A phenylalanine near the end of the target chain stands out at this site, nestled between helices of a 64-residue minibinder. The target is a peptidoglycan binding-like domain-containing protein from Streptomycetaceae.

Target: MKATGKRAVRNTAMLGAVVAAVAGLTATPAQAQYSYWQACMQEVGSYHYLGWDLPNVTLGKGSGGVCVKELQSDLVQLGLVPSQDVANFVDGDFGDKTYDAVVAYQRKYSDAGGVDGLVGRNTWHGLIARTEFE

Starting binder: QLSQEELVDLLAYLAWKRRGGLSDAEKANKPVPEPAPNDPDTILYYQVFEELKRRKAERERAAQ

Computed backbone of the complex, before any changes:
């Protein structure tokens, strides 16, 4: 399953220009422009760490918006969402099902630094590294 | 030789360790530290990162 399209983000710190136009190949730029990762960082800001630009936000139950959609998309890509929930999972609302999937991630990957259902610096780094390098 | 998954796990481990091994909650109130360029864990992190990028580029070429 995991074969969602390529992300436009490639661990670059340079975001000041409209750069997506370089691509020119088969992919439609409209879908690239709606990358939740880029939209999230534009909305909440980003910080640079170890070669990545990461969203400057901690998400938890009750959070909403495009950063939650990015989180949800990553969790689907990593196979942490039960199959019956996948079709409606990316809805931008951090509720009980998203909490369960985040906890599943944190139980599977100790680099999250604990199982608390919060998506902060450790969890964001792990998500981008794993979704980018699959 | 390490698998792709093992390299990604190592990359993430080194990032977490470099941040003092703290949880996401504990880091929420702290500034993001700039890694020291001569720190061995930082050097290893970038070596693993470059290897992962090289492998990704090779897979993309092979998939064409």
């Amino acid at each position: 399953m995991k074969a969602t399209g390529k992300r436009a983000v490639r661990n670059t710190a340079m975001l000041g220009a409209v750069v997506a136009a370089v691509a020119g190949l088969t992919a439609t730029p409209a879908q690239a422009q709606y990358s939740y990762w880029q939209a999230c960082m534009q909305e909440v800001g980003s910080y640079h760490y170890l070669g990545w630009d990461l969203p400057n936000v901690t998400l938890g139950k009750g959070s909403g918006g495009v950063c939650v959609k990015e989180l949800q998309s990553d969790l689907v890509q990593l196979g942490l969402v039960p199959s019956q929930d996948v079709a409606n999972f990316v809805d931008g609302d951090f509720g009980d099902k998203t909490y369960d999937a985040v906890v599943a991630y944190q139980r599977k990957y100790s680099d999250a630094g604990g199982v608390d259902g919060l998506v902060g610096r450790n969890t964001w780094h792990g998500l981008i590294a794993r979704t980018e390098f699959e | 030789q390490l698998s792709q998954e093992e390299l990604v796990d190592l990359l993430a481990y080194l990032a977490w360790k470099r941040r003092g091994g703290l949880s996401d909650a504990e880091k929420a109130n702290k500034p993001v530290p700039e890694p020291a360029p001569n720190d061995p864990d930082t050097i290893l992190y970038y070596q693993v990162f470059e290897e992962l990028k090289r492998r990704k580029a090779e897979r993309e070429r092979a998939a064409q």

All structures and binding effects here are computed, not measured, and may be mistaken. Each variant is compared with the parent, the best design so far, and only improvements carry forward.

## Variant 1: L11->Y

Q: Binder L11, in helix 1, rests against target F133. Is L11->Y likely to reinforce the interaction?

A: No, it is predicted to undermine it. Tyrosine adds contacts with target H125 and A129 and hydrogen-bonds to target W52, but binder Y45 loses its own bond there. The larger ring may crowd its neighbours.

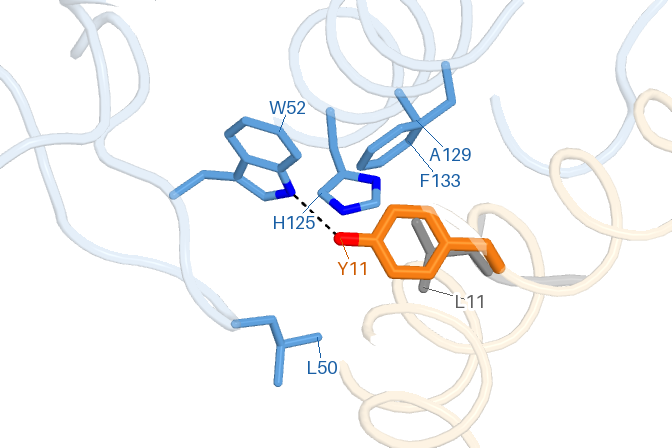
L11->Y near target W52, H125, A129 and F133, with the old side chain gray, the new one orange and target residues blue. In every panel, a dashed line is a polar contact in that particular model; some don't hold up in repeat predictions, and the text doesn't count them.

## Variant 2: Y45->F

Q: Binder Y45, in helix 3, hydrogen-bonds to target W52, H125 and the L50 backbone. Evaluate Y45->F: better binder, worse or equivalent?

A: Equivalent, by prediction. Phenylalanine loses those bonds but lies against target L50 and W52, while binder L11 and A15 also reach W52. Packing may compensate for the missing hydroxyl.

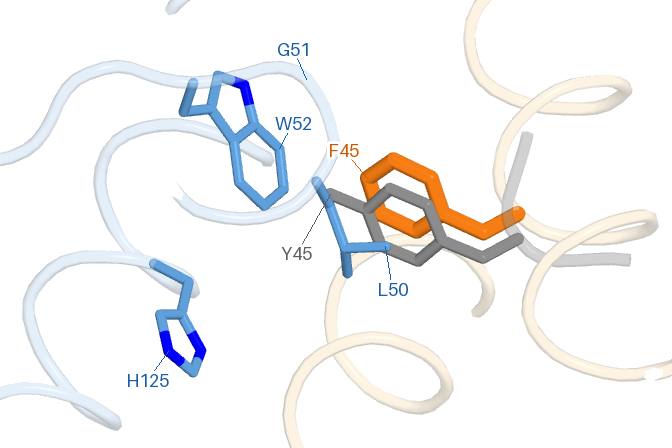
Y45->F beside target L50, W52 and H125.

## Variant 3: A15->L

Q: Binder A15, in helix 1, touches target H125. Can A15->L out-bind the parent?

A: No, it is predicted to fall far short. Leucine also reaches target Y49 and L50, but binder V8, W16 and D24 lose contacts, suggesting that its bulk wedges the surfaces apart.

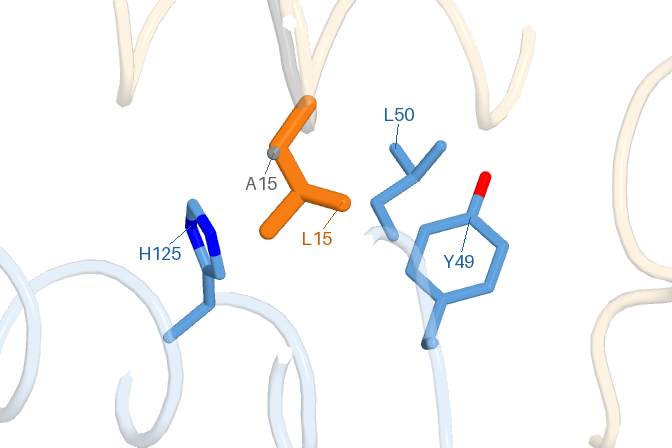
A15->L beside target Y49, L50 and H125.

## Variant 4: V8->W

Q: Binder V8, in helix 1, sits against target A129 and R130. Could V8->W cost the binder some grip?

A: Yes, the predicted grip loosens greatly. No reliable bound arrangement emerges; tryptophan is probably too large here.

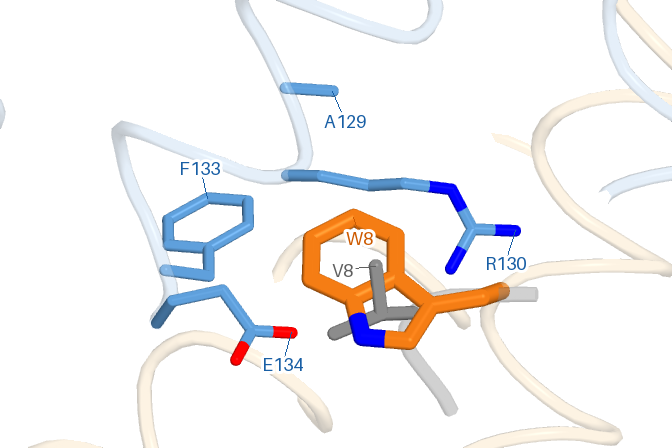
V8->W with target A129, R130, F133 and E134.

## Variant 5: Y45->I

Q: Besides hydrogen bonding, binder Y45 leans on target L50 and H125. Does Y45->I enhance binding?

A: No, predicted binding is sharply diminished. Isoleucine keeps only L50. Since phenylalanine is tolerated, the aromatic ring seems more important than the hydroxyl.

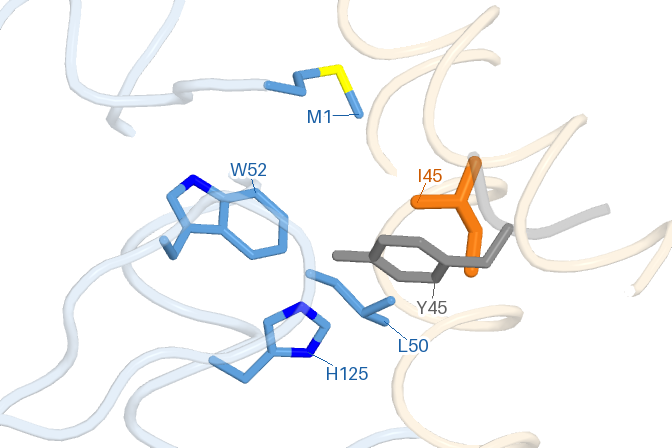
Y45->I near target L50, W52 and H125.

## Variant 6: W16->T

Q: Binder W16, in helix 1, covers target D111 and G113. Is W16->T likely to reinforce the interaction?

A: No, the prediction leaves it about as is. Threonine touches target D111 and N122 and hydrogen-bonds to the D111 backbone, perhaps offsetting the lost ring.

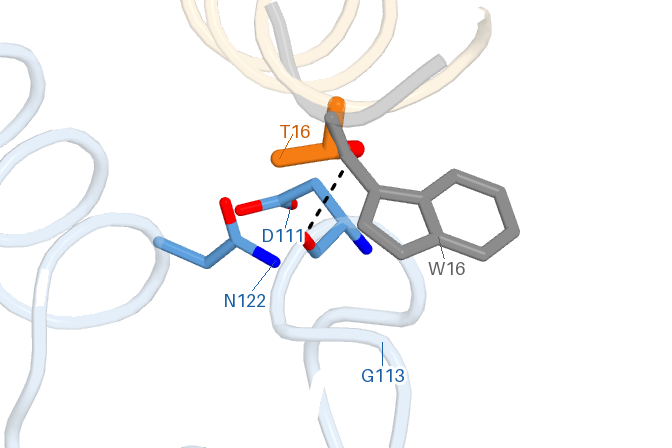
W16->T with target D111, G113 and N122.

## Variant 7: F49->Y

Q: Binder F49, in helix 3, nestles among target G51, W52 and F133. Does F49->Y make a better, worse or equivalent binder?

A: A worse one, as modelled. The ring loses G51, and binder D9 sits near the like-charged target D111. The hydroxyl may suit this greasy patch poorly.

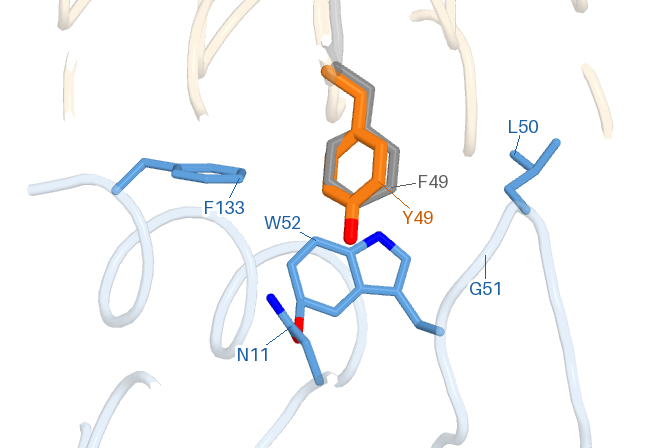
Binder F49->Y among target G51, W52 and F133.

## Variant 8: L52->P

Q: Binder L52, in helix 3, contacts target F133. Can L52->P out-bind the parent?

A: No, it falls far short in the prediction, which yields no dependable complex. Proline lacks a backbone amide hydrogen and probably disrupts the helix.

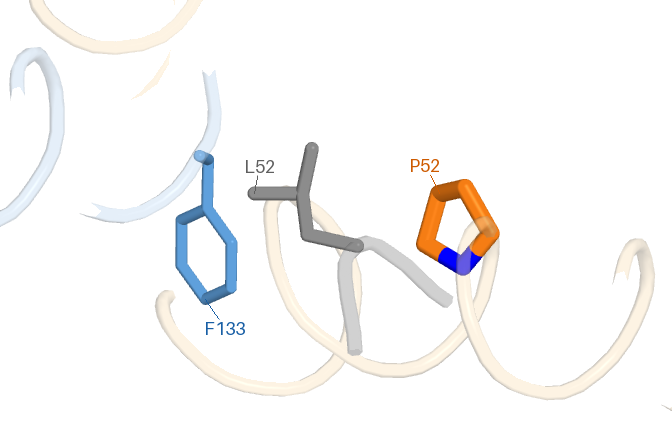
L52->P laid onto the parent's pose, beside target F133.

## Variant 9: A15->S

Q: The methyl group of binder A15 meets target H125. Could A15->S cost some grip?

A: Yes, the modelled grip loosens. Serine still touches H125, so contacts do not explain this. Taken with leucine, it suggests a position that prefers something both small and nonpolar.

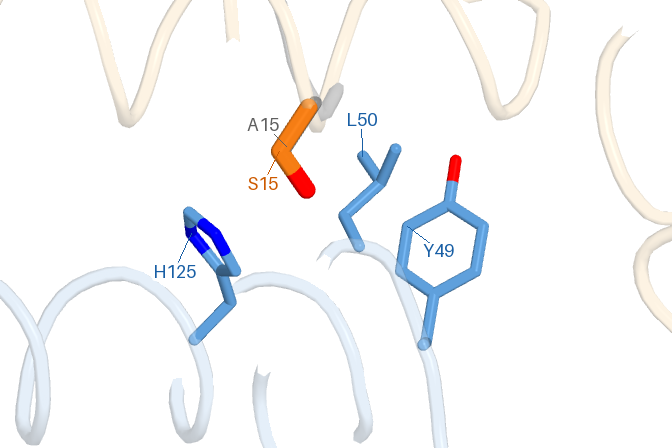
A15->S near target Y49, L50 and H125.

## Variant 10: Q4->T

Q: Binder Q4, early in helix 1, hydrogen-bonds to the backbone of target F133. Does Q4->T enhance binding?

A: Yes, predicted binding is enhanced, and this variant becomes the parent. Threonine only grazes F133, so the contacts leave the gain unexplained.

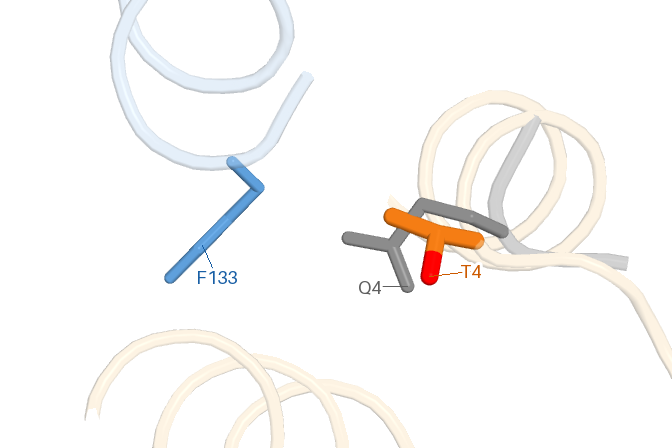
Q4->T beside target F133.

## Variant 11: P33->V

Q: Binder P33, in a loop, just brushes target Y49. Is P33->V likely to reinforce the interaction?

A: Yes, reinforcement is predicted, and the mutation is kept. Valine makes little contact itself, but binder V32 gains target R121, and binder E34 gains target Y49 and L50. Removing proline may let the loop settle closer.

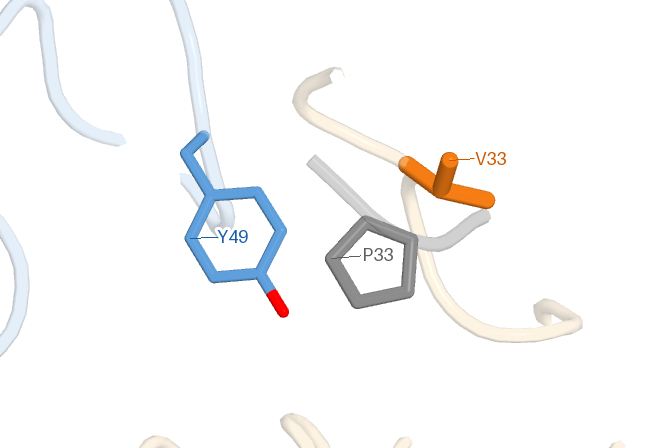
P33->V beside target Y49.

## Variant 12: E34->I

Q: Binder loop residue E34 now touches target Y49 and hydrogen-bonds to the L50 backbone. Evaluate E34->I: better binder, worse or equivalent?

A: Worse, by prediction. Isoleucine finds no lasting contact, and binder V32 loses target Y49 and R121. Glutamate's hydrogen bond probably helps pin the loop.

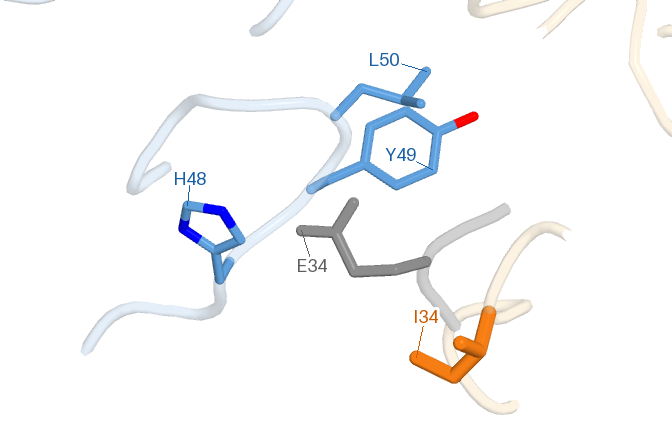
E34->I with target H48, Y49 and L50.

## Variant 13: A12->K

Q: Binder A12, in helix 1, lies against target D111. Can A12->K out-bind the parent?

A: No, it is expected to fall far short. Lysine forms a salt bridge with D111 and reaches target N122, H125 and G126, but binder A15 loses H125. Crowding likely outweighs the charge pairing.

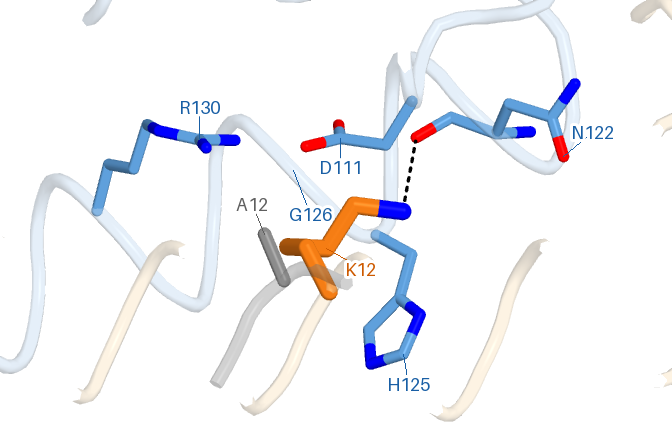
A12->K among target D111, N122, H125 and G126.

## Variant 14: K27->N

Q: Binder K27, in helix 2, touches and hydrogen-bonds to target R121 and N122. Could K27->N cost some grip?

A: No, the predicted grip tightens, making this the new parent. Asparagine keeps the hydrogen bonds, while binder R18 gains target L50 and binder R19 bonds to N122. Removing a positive charge near R121 may also help.

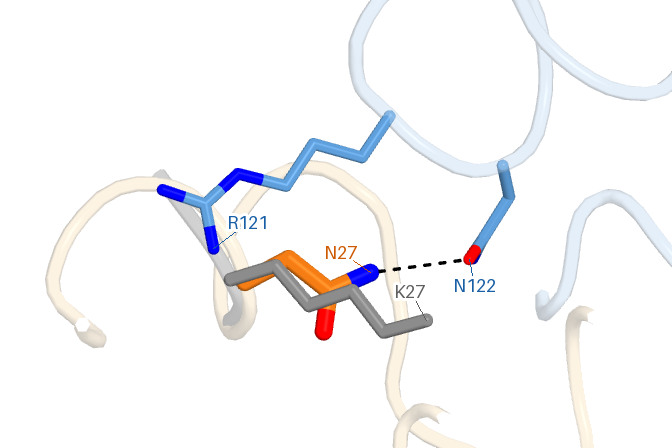
K27->N beside target R121 and N122.

## Variant 15: W16->Y

Q: Binder W16 still covers target D111 and G113. Does W16->Y enhance binding?

A: No, computed binding is essentially unaltered. Tyrosine touches the same residues; with threonine also tolerated, this position appears permissive.

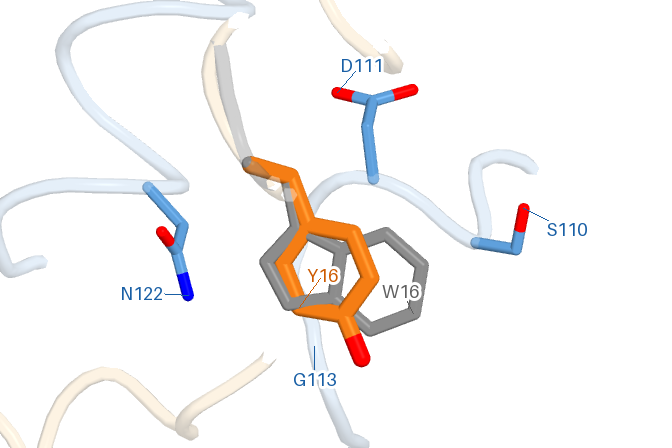
W16->Y near target D111 and G113.

## Variant 16: D9->E

Q: Binder D9, in helix 1, forms a salt bridge with target R130, near the like-charged target E134. Is D9->E likely to reinforce the interaction?

A: No, it is predicted to stay much the same. Glutamate only skims target Y109 and R130; the lost attraction and lost repulsion may cancel.

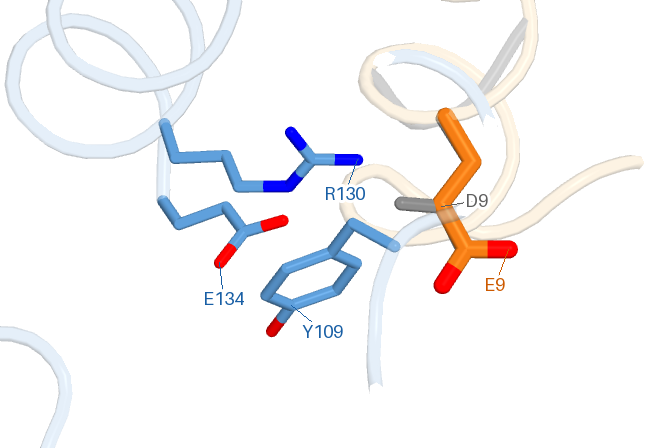
D9->E with target Y109, R130 and E134.

## Variant 17: D24->W

Q: Binder D24, in helix 2, hydrogen-bonds to the target backbone from G120 to T123 and to the T123 side chain. Does D24->W make a better, worse or equivalent binder?

A: A far worse one, as modelled. Tryptophan touches target T58, L118 and G120 but loses those bonds. Aspartate probably caps the start of a target helix, accepting hydrogen bonds as tryptophan's ring cannot.

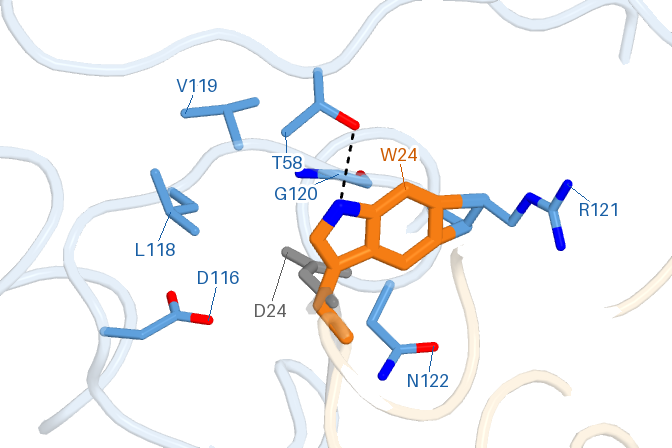
D24->W near target T58, L118, G120, R121 and N122.

## What this target wants

The best design combines Q4->T, P33->V and K27->N. It has a confidently modelled interface and is predicted to bind far better than the start.

Final binder: QLSTEELVDLLAYLAWKRRGGLSDAENANKPVVEPAPNDPDTILYYQVFEELKRRKAERERAAQ

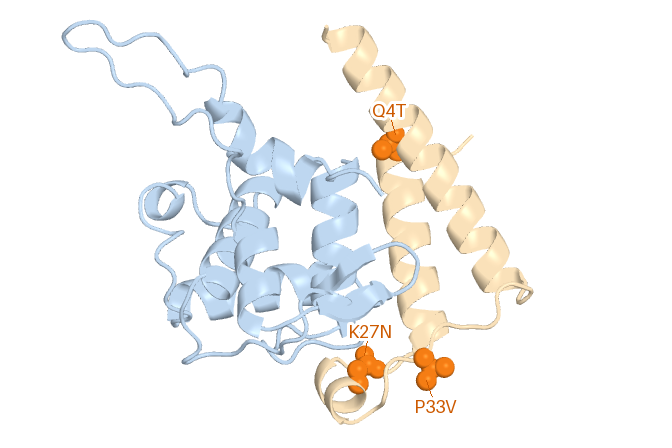
The final complex, with the target pale blue, the binder pale orange and side chains that differ from the start as orange spheres.

The predictions favor hydrophobic binder residues L11, F49 and L52 around target F133, and an aromatic ring at binder position 45 beside target L50 and W52. Along binder helix 1 they favor compact side chains: threonine at 4, valine at 8 and alanine at 12 and 15. Positions 9 and 16 are more forgiving.

Near target G120 to T123, they favor polar binder residues, with aspartate at 24 and asparagine at 27. In the following binder loop they prefer valine to proline at 33, alongside a hydrogen-bonding glutamate at 34.

They disfavor extra bulk at binder positions 8, 11, 12, 15 and 24, added hydroxyls at 15 and 49, and proline at 52. New contacts alone do not promise tighter predicted binding, especially when they displace existing ones.